Fitting a Nanobody to the Transcriptional Regulator TrmB

A tyrosine in a loop of the transcriptional regulator TrmB offers a binder both an aromatic ring to pack against and a hydroxyl for hydrogen bonding. Here the binder is a nanobody, and each chain is numbered sequentially.

Target sequence: MIDFACKEFEIDAVVKCSLNLTRADLQILKYFIENDEKYHTAENISTSLNFDLSTAQKTVKKLHEKQILIRLQSNLDGGGYVFVYKVKSKKEIKDIIMSTVQSWIRRLENELEIWADDK

Starting nanobody: QVQLAETGGGLVQPGGARTLSCAASESILSFIAVGWYRQAPGKPRELVAEINSGGKTSYGDSLKGRFTISRDNAANTVNLQMNNLAPEDTALYYCNAQRLVYDELESYWGQGTQVTVSS

Here is the predicted structure of the unmutated complex.
Amino acid sequence: MIDFACKEFEIDAVVKCSLNLTRADLQILKYFIENDEKYHTAENISTSLNFDLSTAQKTVKKLHEKQILIRLQSNLDGGGYVFVYKVKSKKEIKDIIMSTVQSWIRRLENELEIWADDK
Amino acid sequence: QVQLAETGGGLVQPGGARTLSCAASESILSFIAVGWYRQAPGKPRELVAEINSGGKTSYGDSLKGRFTISRDNAANTVNLQMNNLAPEDTALYYCNAQRLVYDELESYWGQGTQVTVSS
């Protein structure tokens, strides 16, 4: 199953496949990991990696929803606010990936048992 | 220039407790996050604990439950309570603070305070 979904067993391919990331999502995640002591805005990401702001915004929202990024609100001078994001540790990301794959395996086992027992 | 000063380091016996304090030259509420990192000899620097402007806390993977970060607004400090210390907690402990300045996230570091856990 994983061989068909993740053709290469290298770390980038595994992370991309397991978290259902686009190429842009993966590139942005790698930037976060390489700069893991800092918070970033979507605008910082857009500028640093030369993506449209809307692409960066969609990716940071997606990674936050997958619990890969911490999100905070930062108040702006003169009012308003912006979200800032920081990546969780590689150990935390590993645990999320492993939990996802294990859940998928348990669901696969259940479906195959049902299918095997069906008349 | 933002200055961070760490205090509270020193020698402690295994099983002991210690509180580190980080004082900032500006209000700690002006930062989006203030936290503690540590670096043992020959190891990369790692997150110990962080408290954000909203009071939410985050902890390093293996440090939860033994360490507690808190903010003292009256003293303008961010404190790290360390309990049940072990030799593997021996490290140089750094205060870190981050703030959005215009469109850039700025990161400020203290000089560090040594904590040594010895039998």

All structures and outcomes below are computed, with effects judged at the predicted interface and none measured.

At the start, binder residues Ile32, Ala33, Glu50 and Leu105 pack against that tyrosine, Tyr39. Nearby, the target presents charged Glu37 and Lys86, and hydrophobic Ile70 and Leu72 on a strand. Each step mutates the best design so far, called the parent. Mutated residues always belong to the binder.

The first step changes isoleucine 32 to proline, glutamine 98 to asparagine and leucine 100 to phenylalanine, and the model reports greatly impaired binding. No reliable pose emerges. In the parent, Ile32 in CDR1 packs on target Tyr39, while Gln98 in CDR3 hydrogen-bonds to the backbone of Glu37 and Tyr39. The shorter asparagine may fall out of reach, but the effects cannot be separated.

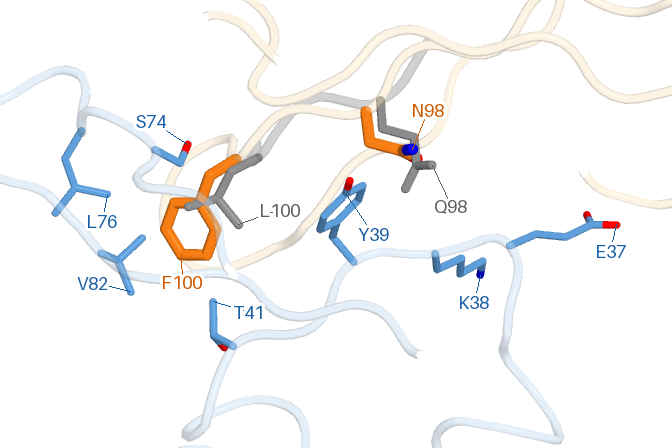
Glutamine 98 to asparagine and leucine 100 to phenylalanine near Glu37, Lys38, Tyr39 and Val82, with old side chains gray, new ones orange and target residues blue. Only one of the repeated predictions is pictured each time, with dashes for its possible hydrogen bonds; the text follows the consensus of the predictions, so the two can differ.

Changing serine 53 to leucine in CDR2 and aspartate 103 to asparagine in CDR3 leaves the predicted hold on the target looser. Both positions merely graze the target before and after, and Glu50 gains packing on target Lys86, so the contacts do not explain the decline.

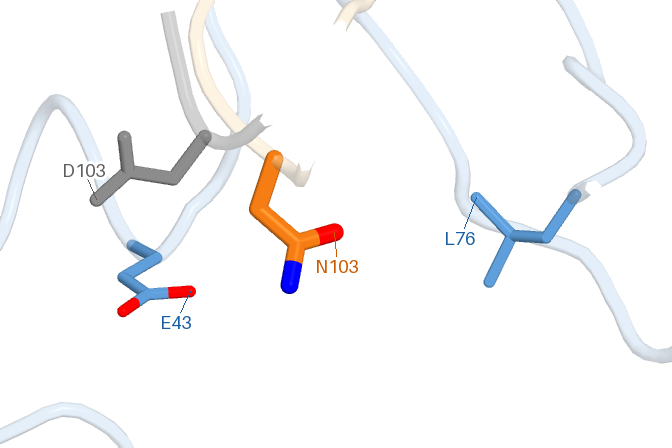
Aspartate 103 to asparagine near target Glu43 and Leu76.

Modeled next are isoleucine 32 to leucine, threonine 57 to leucine and leucine 100 to valine, which appear to impair binding severely. The complex becomes uncertain. Only Ile32 had a firm contact, with target Tyr39, so its branching may matter, although it is not tested alone here.

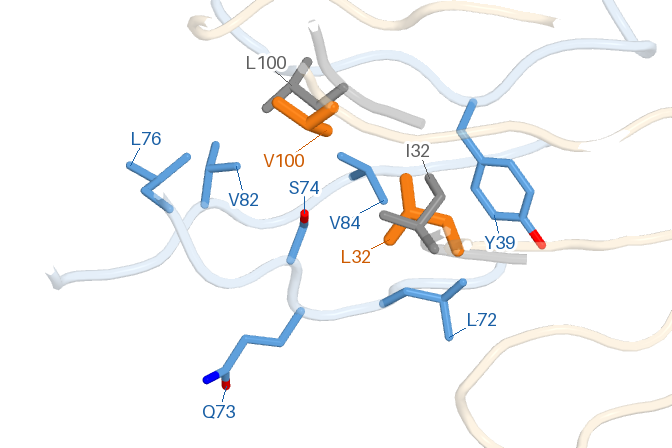
Isoleucine 32 to leucine and leucine 100 to valine near target Tyr39, Leu72 and Val84.

For asparagine 52 to leucine, serine 53 to glutamine and glycine 54 to asparagine, all in CDR2, the model reports improved binding. Asn52 packed on target Leu72, and Leu52 reaches Tyr39 as well. Asn54 adds packing on Leu72 where glycine had none, while Gln53 makes no lasting contact. Fuller coverage of this hydrophobic patch probably helps, and the three mutations enter the parent together.

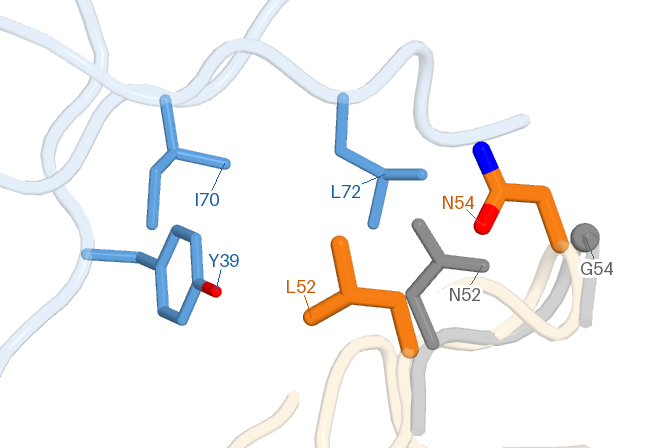
Asparagine 52 to leucine and glycine 54 to asparagine beside target Tyr39, Ile70 and Leu72.

Serine 58 to histidine, also in CDR2, tightens the predicted hold. Serine only brushed target Ile70, whereas the histidine ring packs against it, presumably burying more nonpolar surface. His58 is carried forward.

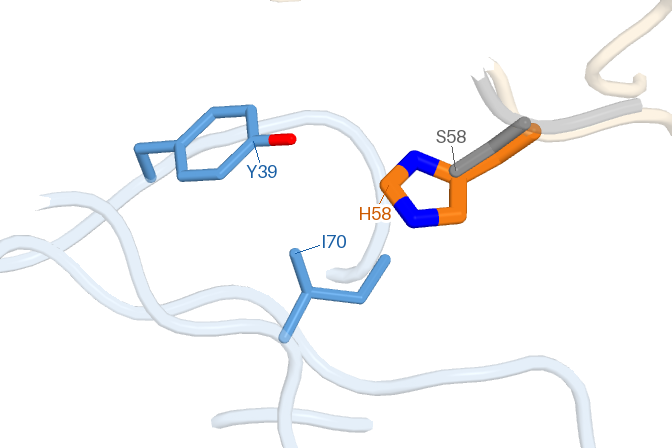
Serine 58 to histidine beside target Ile70 and Tyr39.

Glutamate 50 to asparagine, when modeled, appears to weaken binding drastically, leaving no trustworthy pose. In the parent, this CDR2 glutamate hydrogen-bonds to target Tyr39 and forms a salt bridge with Lys86. A shorter, neutral amide cannot form that bridge, which likely accounts for the loss.

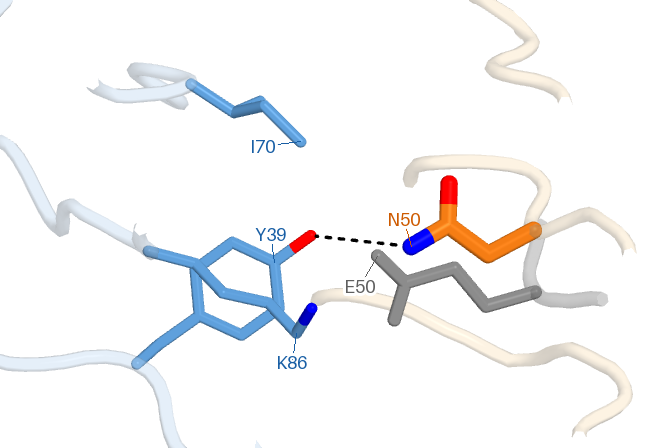
Glutamate 50 to asparagine near target Tyr39 and Lys86.

For glutamate 50 to lysine, the model reports greatly impaired binding and cannot place the nanobody reliably. Lysine has ample reach but would set a positive charge against target Lys86, suggesting that the position needs an acid. Glu50 stays.

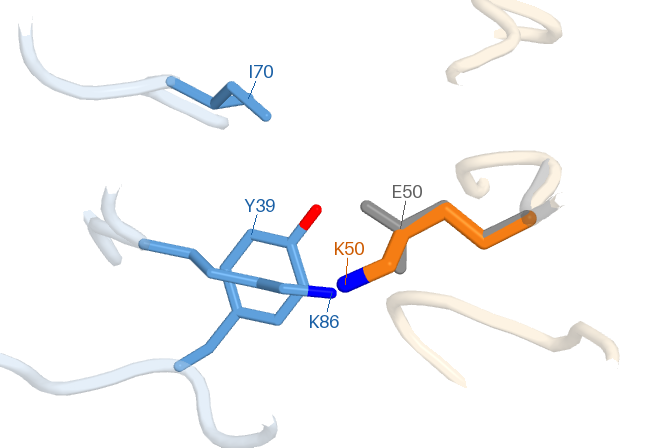
Glutamate 50 to lysine, laid onto the parent's pose near target Tyr39 and Lys86.

Glutamine 53 to leucine with asparagine 96 to lysine leaves the predicted hold far looser and the pose in doubt. Gln53 only skimmed target Leu72, and Asn96 in CDR3 had no steady partner, so lost contacts offer little explanation.

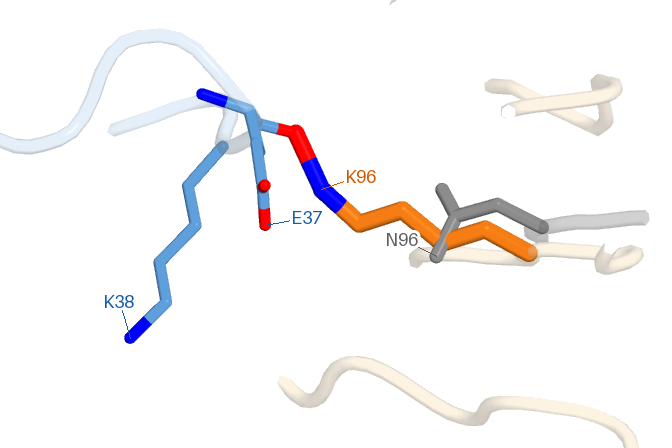
Asparagine 96 to lysine near target Glu37 and Lys38.

Modeling glutamine 53 to methionine with leucine 105 to tyrosine suggests much weaker binding. Met53 makes no steady contact, and Tyr105 in CDR3 scarcely meets target Tyr39, on which leucine packed. Binder Ile32 also loses its packing on Val84, and Gln98 on Lys38. The bulky ring may unsettle the fit, though methionine could contribute.

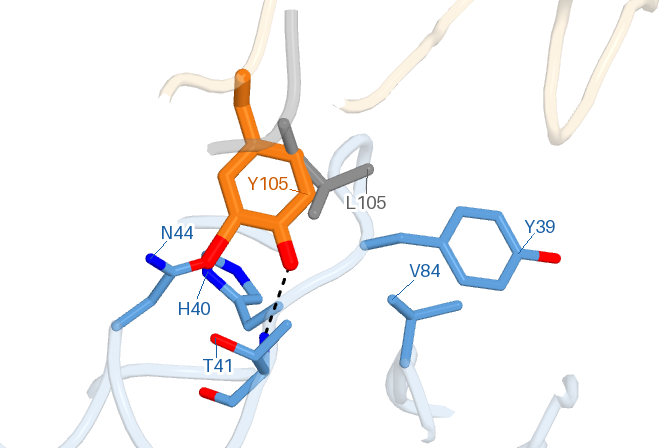
Leucine 105 to tyrosine near target Tyr39, His40 and Thr41.

For asparagine 54 to valine, the model reports sharply impaired binding, with no dependable pose. Asn54 packed on target Leu72, seemingly a good partner for valine. However, glycine and asparagine both tolerate turn conformations that beta-branched residues resist, so loop shape may be the cause.

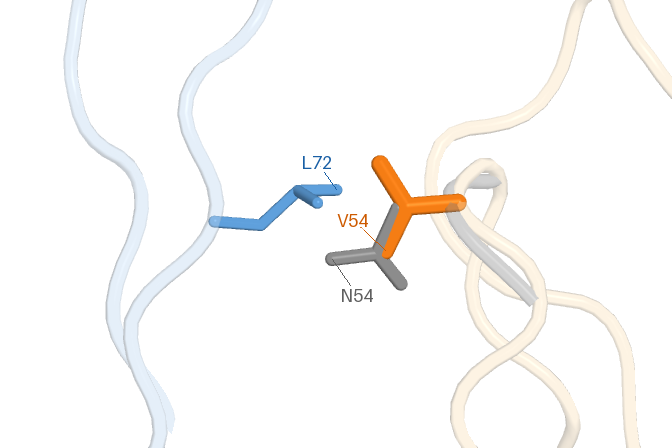
Asparagine 54 to valine, laid onto the parent's pose beside target Leu72.

Asparagine 96 to arginine leaves the predicted hold far looser and the placement unresolved. Asn96 has no steady target contact to lose. As with lysine earlier, a larger side chain may crowd the interface or disturb the base of CDR3.

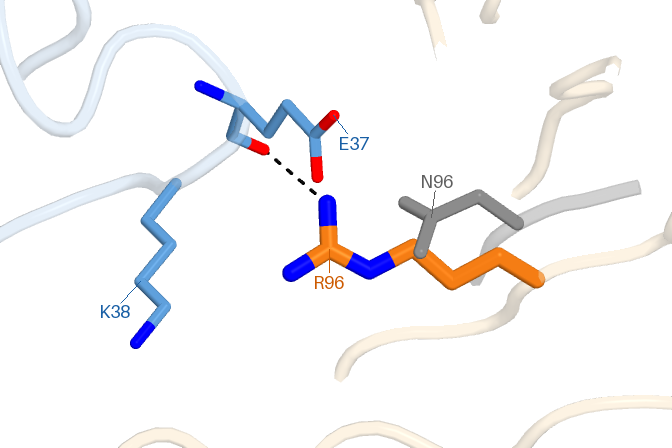
Asparagine 96 to arginine near target Glu37 and Lys38.

The following step models leucine 52 to lysine with glutamine 98 to arginine, and binding appears to suffer greatly. No convincing pose is found. Leu52 packed on target Tyr39, and Gln98 bonded to the loop's backbone while packing on Lys38. Positive charge may suit neither site, but either mutation could be responsible.

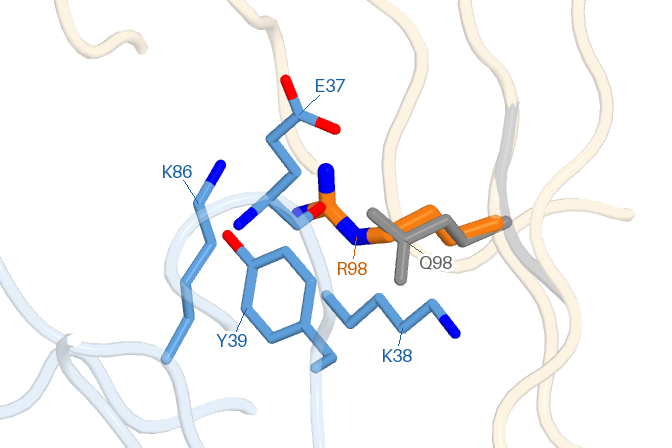
Glutamine 98 to arginine, laid onto the parent's pose near target Glu37, Lys38, Tyr39 and Lys86.

For isoleucine 32 to phenylalanine, the model reports greatly impaired binding and an uncertain complex. In this parent, Ile32 nestles among target Tyr39, Leu72 and Val84. Phenylalanine is also hydrophobic, so shape is the likelier problem, consistent with the earlier proline and leucine variants.

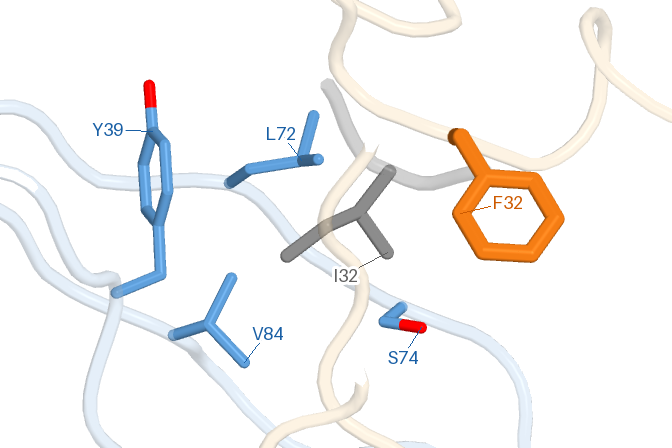
Isoleucine 32 to phenylalanine, laid onto the parent's pose among target Tyr39, Leu72 and Val84.

Leucine 105 to asparagine leaves the predicted hold about as it was. Packing on target Tyr39 gives way to a hydrogen bond with its backbone. Binder Leu100 gains packing on Thr41 and Val84, while Gln98 loses it on Lys38. These exchanges seem to cancel, and the parent is kept.

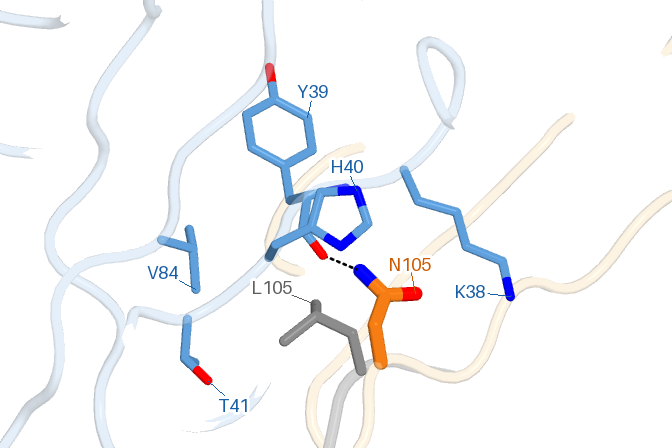
Leucine 105 to asparagine beside target Tyr39, His40 and Thr41.

Modeled together, isoleucine 32 to tryptophan, glutamate 50 to glutamine and asparagine 96 to leucine appear to impair binding heavily, and no credible pose remains. Tryptophan may overfill the space by target Tyr39, and glutamine lacks the charge to pair with Lys86. All three positions have proved sensitive alone, so none can be singled out.

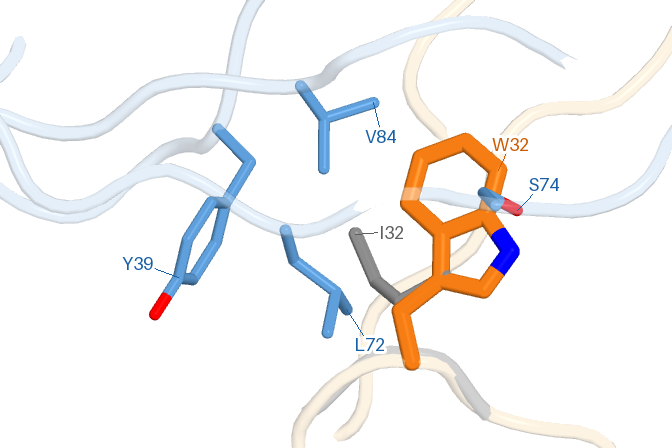
Isoleucine 32 to tryptophan, laid onto the parent's pose among target Tyr39, Leu72 and Val84.

For phenylalanine 31 to methionine with leucine 105 to proline, the model reports improved binding. Position 31 in CDR1 has no steady contact either way. Pro105 keeps leucine's packing on target Tyr39 and extends it to His40 and Thr41, while binder Gln53 now packs on Leu72. The compact ring may sit closer and stiffen CDR3, but the gain belongs to the pair, and both join the parent.

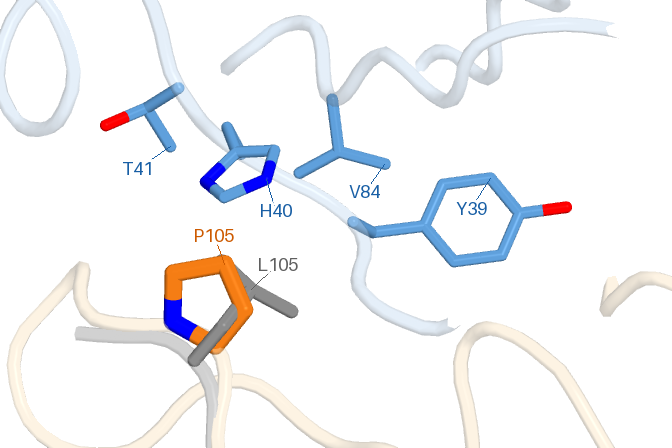
Leucine 105 to proline beside target Tyr39, His40 and Thr41.

Histidine 58 to isoleucine leaves the predicted hold essentially unchanged. Both side chains pack on target Ile70, though binder Gln53 loses its packing on Leu72. Covering Ile70 seems to matter more than having a ring, and His58 remains.

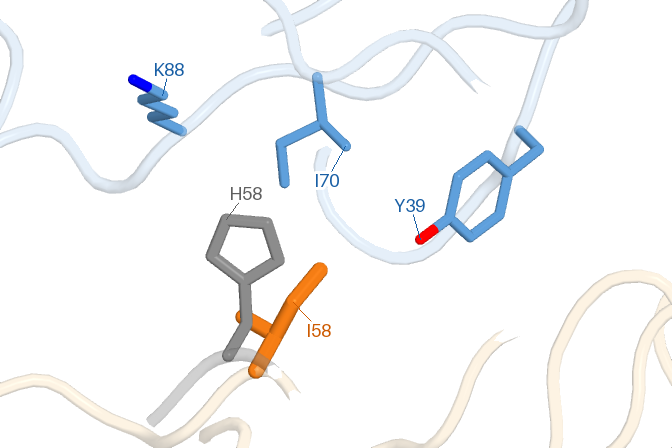
Histidine 58 to isoleucine near target Ile70, Tyr39 and Lys88.

The best design carries Met31, Leu52, Gln53, Asn54, His58 and Pro105. It has a confidently modeled interface and is predicted to bind far better than the starting nanobody.

Final nanobody: QVQLAETGGGLVQPGGARTLSCAASESILSMIAVGWYRQAPGKPRELVAEILQNGKTHYGDSLKGRFTISRDNAANTVNLQMNNLAPEDTALYYCNAQRLVYDEPESYWGQGTQVTVSS

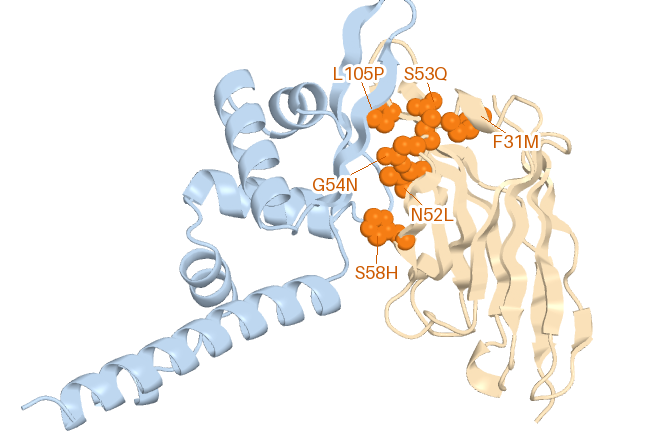
The final complex, with the target pale blue, the binder pale orange and side chains that differ from the start as orange spheres.

The predictions favor a binder that encloses target Tyr39, with isoleucine at position 32, alanine at 33 and glutamate at 50, which also pairs with Lys86. Gln98 bonds to the target loop's backbone, and the best design sets a compact proline at 105 against Tyr39, His40 and Thr41. Along the strand, the models favor Leu52, Gln53 and Asn54 together over Leu72, and histidine or isoleucine at 58 over Ile70.

The framework supplies further contacts, which no step tests. Binder Tyr37, Arg45 and Trp109 meet target Glu37, Tyr37 also bonds to Lys86, and Asp61 bonds to Ser89. The predictions disfavor losing the acid at 50, an aromatic ring at 32, valine at 54 and a long, basic side chain at 96.